Interviewer: A tryptophan on a strand is the landmark of this site, on an integrase from Pseudomonas. The target sequence is: MIFHAVVTVDLDGGVTSSARNTFNEEMKKEKFYKHKLTTLWTARYLDGWTKANALKDARDSVDKAAQVAGIRKYEALVSLADEAPTEWWKPTTLLGG

The starting design, a minibinder of 63 residues, is: MSEEDRELRRAARRMIDRLRRKLDDPDVGPEEKRIARRMLRDAEEFLRELEEADVEDGDKVAS

Predicted structure:
Amino acid sequence: MIFHAVVTVDLDGGVTSSARNTFNEEMKKEKFYKHKLTTLWTARYLDGWTKANALKDARDSVDKAAQVAGIRKYEALVSLADEAPTEWWKPTTLLGG
Amino acid sequence: MSEEDRELRRAARRMIDRLRRKLDDPDVGPEEKRIARRMLRDAEEFLRELEEADVEDGDKVAS
């Protein structure tokens, strides 16, 4: 069964254009496709994926792209068609951080 | 409309619903709401474009 994911990522306004470009390139390496000039990305998960594993992969991909780019503050939300959306952010302990 | 487009529309709508709930939640702070508004705007634009592309493709082919 094929799944499609929609992901939105808000990178901290203080990140440099270079860091933002690095984040975008890492997302593309993970087969995420940016929707025009928006914060949205899409991905396809082919046969053999469970929805739980696809959600984990999407979260891990965003977190890796941020780590590679040196981006330490961001918020993300991932949605699959028939699942409750999953949200996370860095720093993970408090929203004020 | 393809099955992919239908799934993408459902995923976007669930995202929109979550973001709207955050904006209505008095316990969500102003910074998190500001981020949610940006995400919501983009998700709504994405959904609108999927719907418009479907109509425009059909109109061009049909007309």
């Amino acid at each position: 069964m094929i799944f499609h994911a929609v992901v939105t990522v808000d990178l901290d306004g203080g990140v440099t254009s270079s860091a933002r470009n690095t984040f975008n390139e890492e997302m593309k390496k993970e087969k995420f496709y940016k929707h025009k000039l928006t914060t949205l990305w899409t991905a396809r998960y082919l046969d053999g994926w469970t929805k739980a594993n696809a959600l984990k992969d999407a979260r891990d991909s965003v977190d890796k792209a941020a780590q590679v780019a040196g981006i330490r503050k961001y918020e993300a939300l991932v949605s699959l068609a028939d699942e409750a959306p999953t949200e996370w952010w860095k720093p993970t302990t408090l929203l004020g951080g | 409309m393809s099955e992919e487009d239908r799934e993408l529309r459902r995923a976007a709508r669930r995202m929109i619903d979550r973001l709207r709930r955050k904006l209505d939640d008095p316990d969500v702070g102003p910074e998190e709401k500001r981020i949610a508004r940006r995400m919501l705007r983009d998700a709504e634009e994405f959904l609108r474009e999927l719907e418009e592309a479907d109509v425009e493709d059909g109109d061009k082919v049909a007309s």

What kind of evidence do we have?

Designer: Every structure and every effect on binding here is computed, and none is measured. Each design is made from and compared with the reference, the best binder so far.

Interviewer: What does D42H do? Binder Asp42, in helix 2, rests against target Thr38 and Thr39 and hydrogen-bonds to the side chain and backbone of Thr39.

Designer: Predicted affinity is far lower, and the binder has no reliable pose. A small carboxylate probably suits the hydrogen-bond donors of that loop better than a ring does.

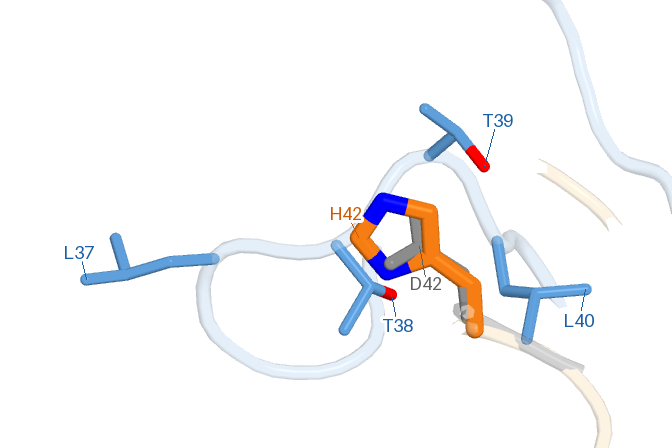
D42H laid onto the reference pose, with the old side chain gray, the new one orange and target Leu37 to Leu40 blue. Only one of the repeated predictions is pictured each time, with dashes for its possible hydrogen bonds; a bond that most other predictions lack is treated as absent in the text.

Interviewer: And E7S with R14F, in helix 1? Binder Glu7 hydrogen-bonds to target His4, while Arg14 bonds to the target's Ala81 backbone and touches Asp82 and Pro85.

Designer: The design scores far below the reference and cannot be placed with confidence. Lost hydrogen bonds may be responsible, but the mutations cannot be judged separately.

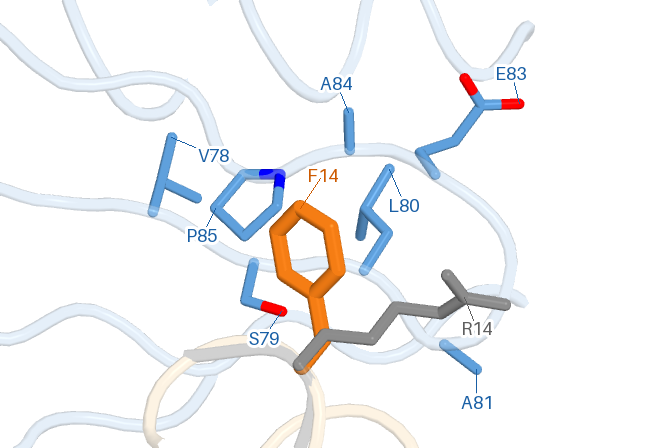
R14F overlaid on the reference pose near target Ala81, Glu83 and Pro85.

Interviewer: R10E and R38L change binder arginines that form salt bridges with target Asp82 and Asp10, respectively. What follows?

Designer: The pair comes out far behind in the prediction, with an uncertain pose. Neither replacement can keep its bridge, and the glutamate may repel target Asp82.

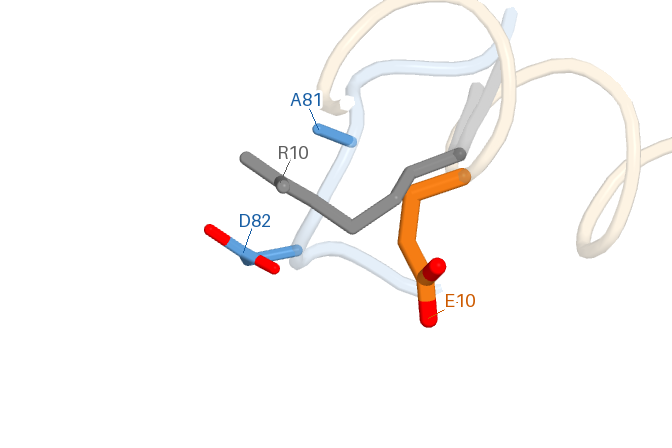
R10E overlaid on the reference pose beside target Ala81 and Asp82.

Interviewer: What about D42I, at the aspartate bonded to target Thr39?

Designer: It scores far below the reference, without a dependable pose. An isoleucine side chain cannot hydrogen-bond, which probably leaves the loop's polar groups unpartnered.

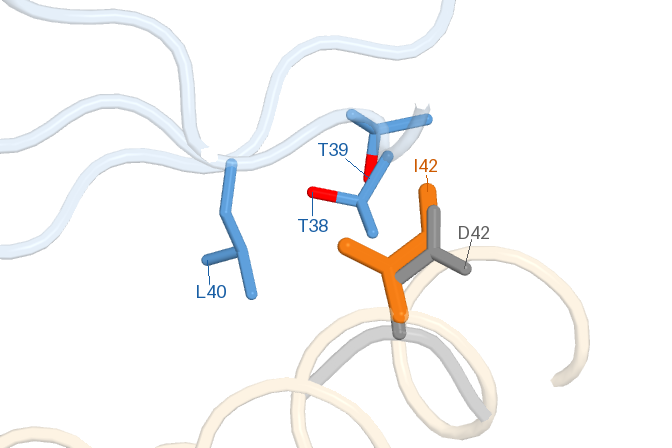
D42I overlaid on the reference pose by target Thr38, Thr39 and Leu40.

Interviewer: And R38M with F46K? Binder Arg38 pairs with target Asp10, and Phe46 lies against the target's Val6, His35, Leu40 and Thr42.

Designer: Predicted affinity is much lower, and the placement is unclear. Losing a salt bridge could explain it, as could putting a charge on a largely nonpolar patch.

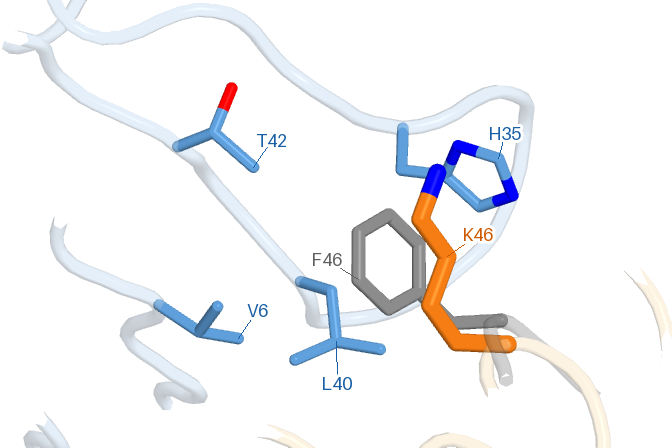
F46K overlaid on the reference pose among target Val6, His35, Leu40 and Thr42.

Interviewer: How do E32Y and D42L fare? Binder Glu32 sits near the like charges of target Glu75 and Glu87, and Asp42 holds target Thr39.

Designer: They come out far behind in the prediction, with no trustworthy pose. Any relief from repulsion may be outweighed by losing the aspartate's hydrogen bonds.

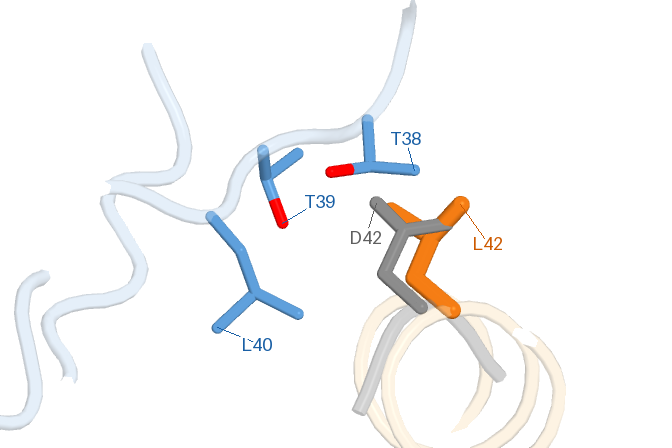
D42L overlaid on the reference pose by target Thr38, Thr39 and Leu40.

Interviewer: What of A12Y, where a helix 1 alanine only grazes target Val6?

Designer: It scores far below the reference. There is no reliable pose to explain why, though tyrosine may simply be too large here.

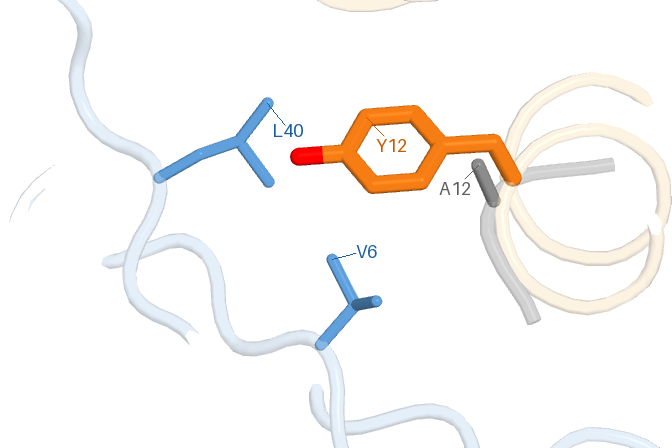
A12Y overlaid on the reference pose near target Val6 and Leu40.

Interviewer: And E7M, at the glutamate that bonds to target His4 and touches Ala81?

Designer: Predicted affinity is far lower, and the pose is unresolved. Methionine offers length without a carboxylate, so the polar contact seems to matter in this reference.

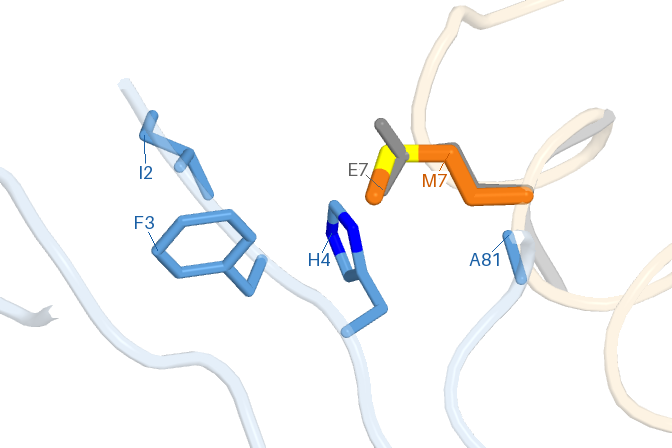
E7M overlaid on the reference pose near target His4 and Ala81.

Interviewer: E4Q and D42T change the binder's contacts with target His4 and the Thr39 loop. What happens?

Designer: The design scores far below the reference, with no convincing placement. Threonine is polar but uncharged and may not substitute for aspartate, although E4Q could contribute too.

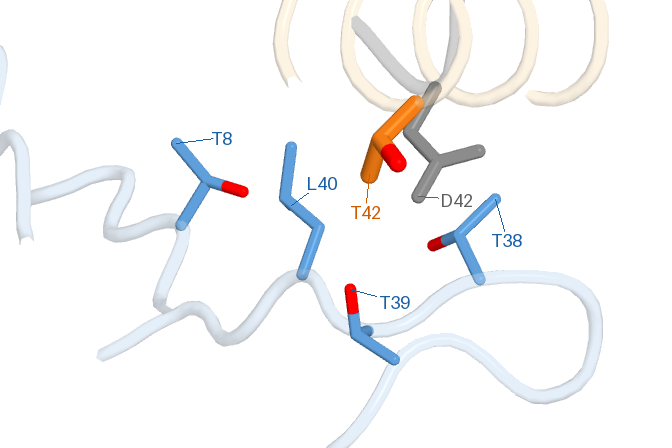
D42T with target Thr8, Thr38, Thr39 and Leu40.

Interviewer: What about I35T? This helix 2 isoleucine leans on target Asp10 and Glu75.

Designer: Predicted affinity is higher, and this becomes the reference. Threonine keeps both neighbours, binder Met39 gains target Ala76, and binder Arg10 loses its bridge to target Asp82. A small hydroxyl side chain probably suits two carboxylates better than a hydrocarbon does.

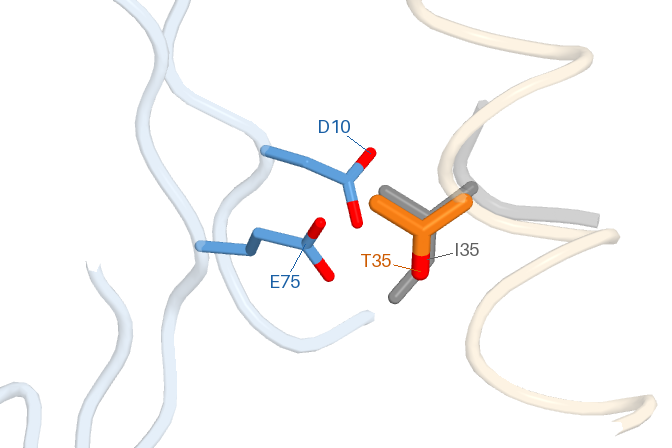
I35T with target Asp10 and Glu75.

Interviewer: And E32R with D57V? Binder Glu32 faces target Glu75 and Glu87, while binder Asp57, in a loop, has no lasting target contact.

Designer: The pair comes out ahead in the prediction and is carried forward. Arg32 meets the target's tryptophan, Trp89, and Val57 settles on target Thr42, Ala43 and Arg44. Binder Glu4 gains a bridge to target Arg44, while binder Arg18 loses one to target Glu87. Reduced repulsion and the new loop contact could each help.

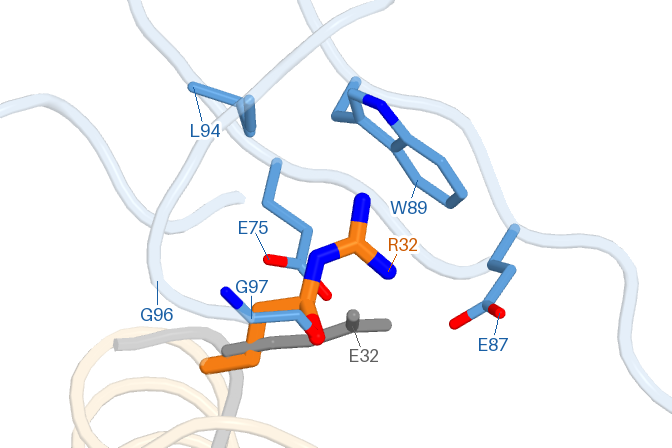
E32R with target Glu75, Glu87 and Trp89.

Interviewer: What does R14H do? The arginine now bonds to the target's Ala81 backbone and lies along Ala81, Asp82, Glu83 and Pro85.

Designer: It scores below the reference and is dropped. Histidine keeps the hydrogen bond but otherwise touches only target Pro85, suggesting that arginine's broader coverage of this acidic loop is useful.

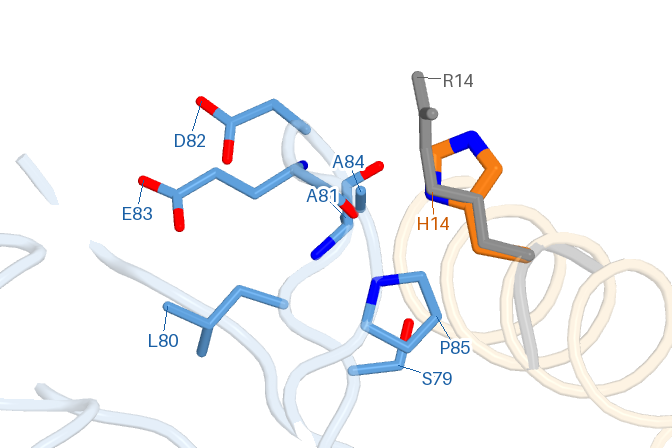
R14H with target Ser79 through Pro85.

Interviewer: And E4T with E49S? Binder Glu4 bonds to target His4 and Arg44, and binder Glu49 bonds to target His35 and Lys36.

Designer: Predicted affinity is higher, so both are kept. Thr4 hydrogen-bonds to target His4 and Arg44, and Ser49 to target His35. Both salt bridges go, as does binder Glu7's bond to target His4, while binder Leu8 and Glu45 gain target Thr42 and Thr38, respectively. Shorter polar side chains may let the helices settle more snugly.

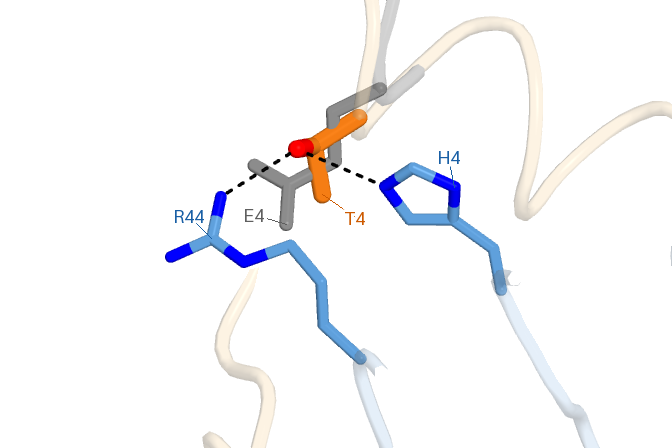
E4T with target His4 and Arg44.

Interviewer: What about R18F with V57Y? Binder Arg18 touches target Pro85 and bonds to its backbone, and Val57 covers target Thr42 to Arg44.

Designer: This design scores above the reference and replaces it. Phe18 gives up the hydrogen bond but contacts target Leu77, Pro85 and Glu87, and Tyr57 lies on target Thr42 and Arg44. The rings probably cover these surfaces better, though their separate contributions are unknown.

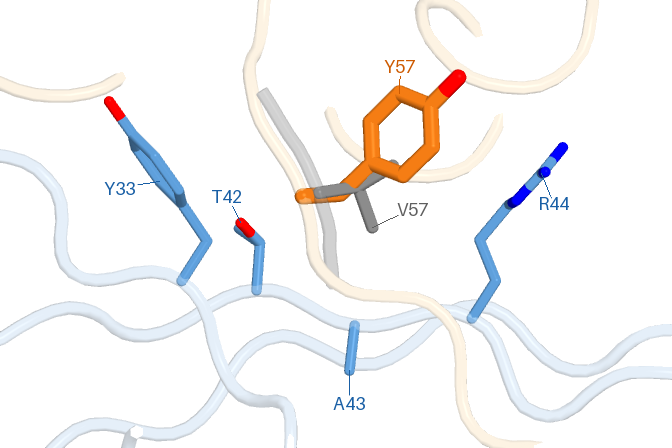
V57Y with target Tyr33, Thr42, Ala43 and Arg44.

Interviewer: And R14K with R32Y? Binder Arg14 spans the target's Ala81 loop, while Arg32 now pairs with target Glu75 and touches Trp89.

Designer: They come out behind in the prediction, and neither is kept. Lys14 touches only target Ala81 and Glu83, without the backbone bond, and Tyr32 shifts to target Trp88. Binder Lys22 also loses its bridges to target Glu75 and Glu87, so poorer charge pairing is a plausible cause.

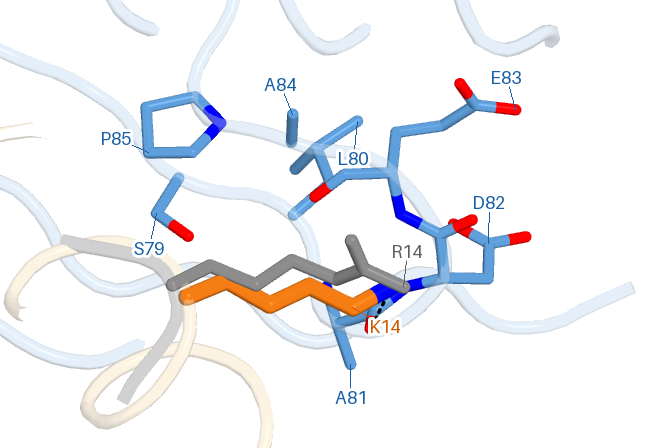
R14K with target Ser79 through Pro85.

Interviewer: How about A11R with R14F? Binder Ala11 sits on target Val6, Ser79 and Ala81, beside the loop that Arg14 holds.

Designer: Predicted affinity is about unchanged, and the reference stays. Arg11 bonds to the target's Ala81 backbone and bridges to Asp82, while Phe14 touches target Asp82 and Glu83. The new arginine may take over the old one's job.

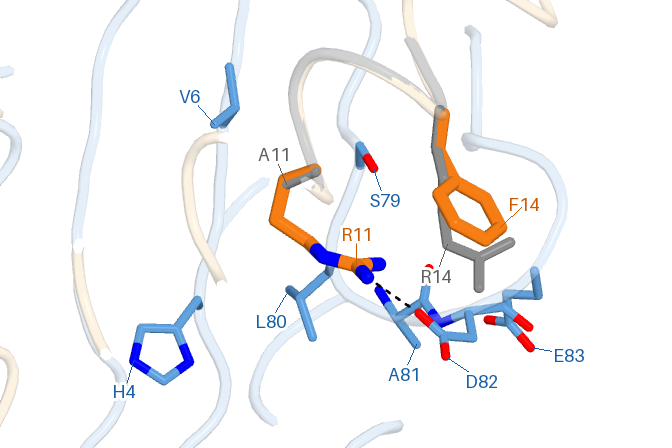
A11R and R14F with target His4, Val6 and Ser79 through Glu83.

Interviewer: And R14N with M39F? Binder Arg14 holds that same loop, and Met39 touches target Thr8, Glu75, Ala76 and Leu77.

Designer: The design scores about level with the reference and is not carried forward. Asn14 keeps only the bond to the target's Ala81 backbone, while Phe39 adds target Val9 and Asp10. Gains and losses may cancel.

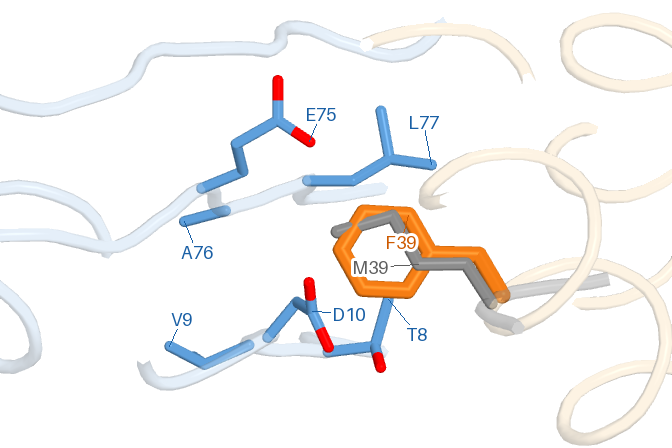
M39F with target Thr8 to Asp10 and Glu75 to Leu77.

Interviewer: Which design is best overall?

Designer: The one carrying E4T, R18F, E32R, I35T, E49S and D57Y, the last reached by way of valine. Its predicted affinity is far higher than the starting design's, and its interface is modelled with confidence. Its sequence is: MSETDRELRRAARRMIDFLRRKLDDPDVGPERKRTARRMLRDAEEFLRSLEEADVEYGDKVAS

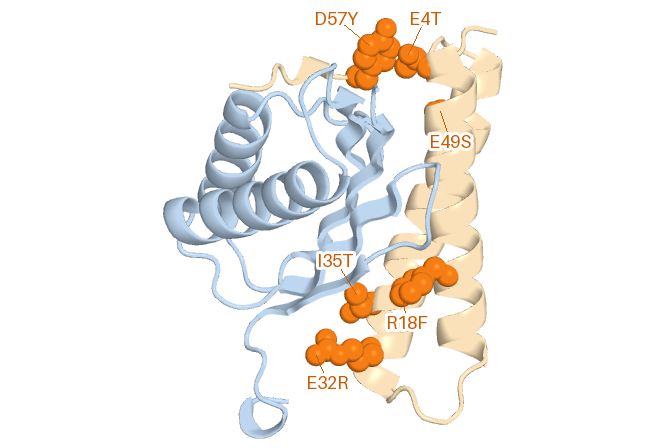
The whole final complex, with the target pale blue, the binder pale orange and side chains that differ from the start as orange spheres.

Interviewer: What does this target want from a binder?

Designer: The predictions favor a nonpolar centre with matched polar edges. Binder Ala11, Met15, Phe18, Met39 and Phe46 cover the target's strands around Val6, Leu40 and Leu77. Positive binder residues Lys22, Arg32 and Arg38, with the small polar Thr35, face the acidic patch of target Asp10, Glu75 and Glu87.

They also favor binder Asp42 at target Thr39, an arginine reaching the target's Ala81 loop, and short hydroxyl side chains at binder positions 4 and 49. In the binder's tail, Tyr57 lies on target Thr42 and Arg44, Gly58 pairs with that strand's backbone, and Lys60 bridges to target Asp57. Several of these preferences rest on paired mutations or on contacts alone.

The predictions argue against replacing binder Asp42, adding bulk at position 12, putting methionine at 7, or changing Arg14 without compensation. Less certainly, they discourage a charge at binder position 46 and removing positive charges that face the target's acids.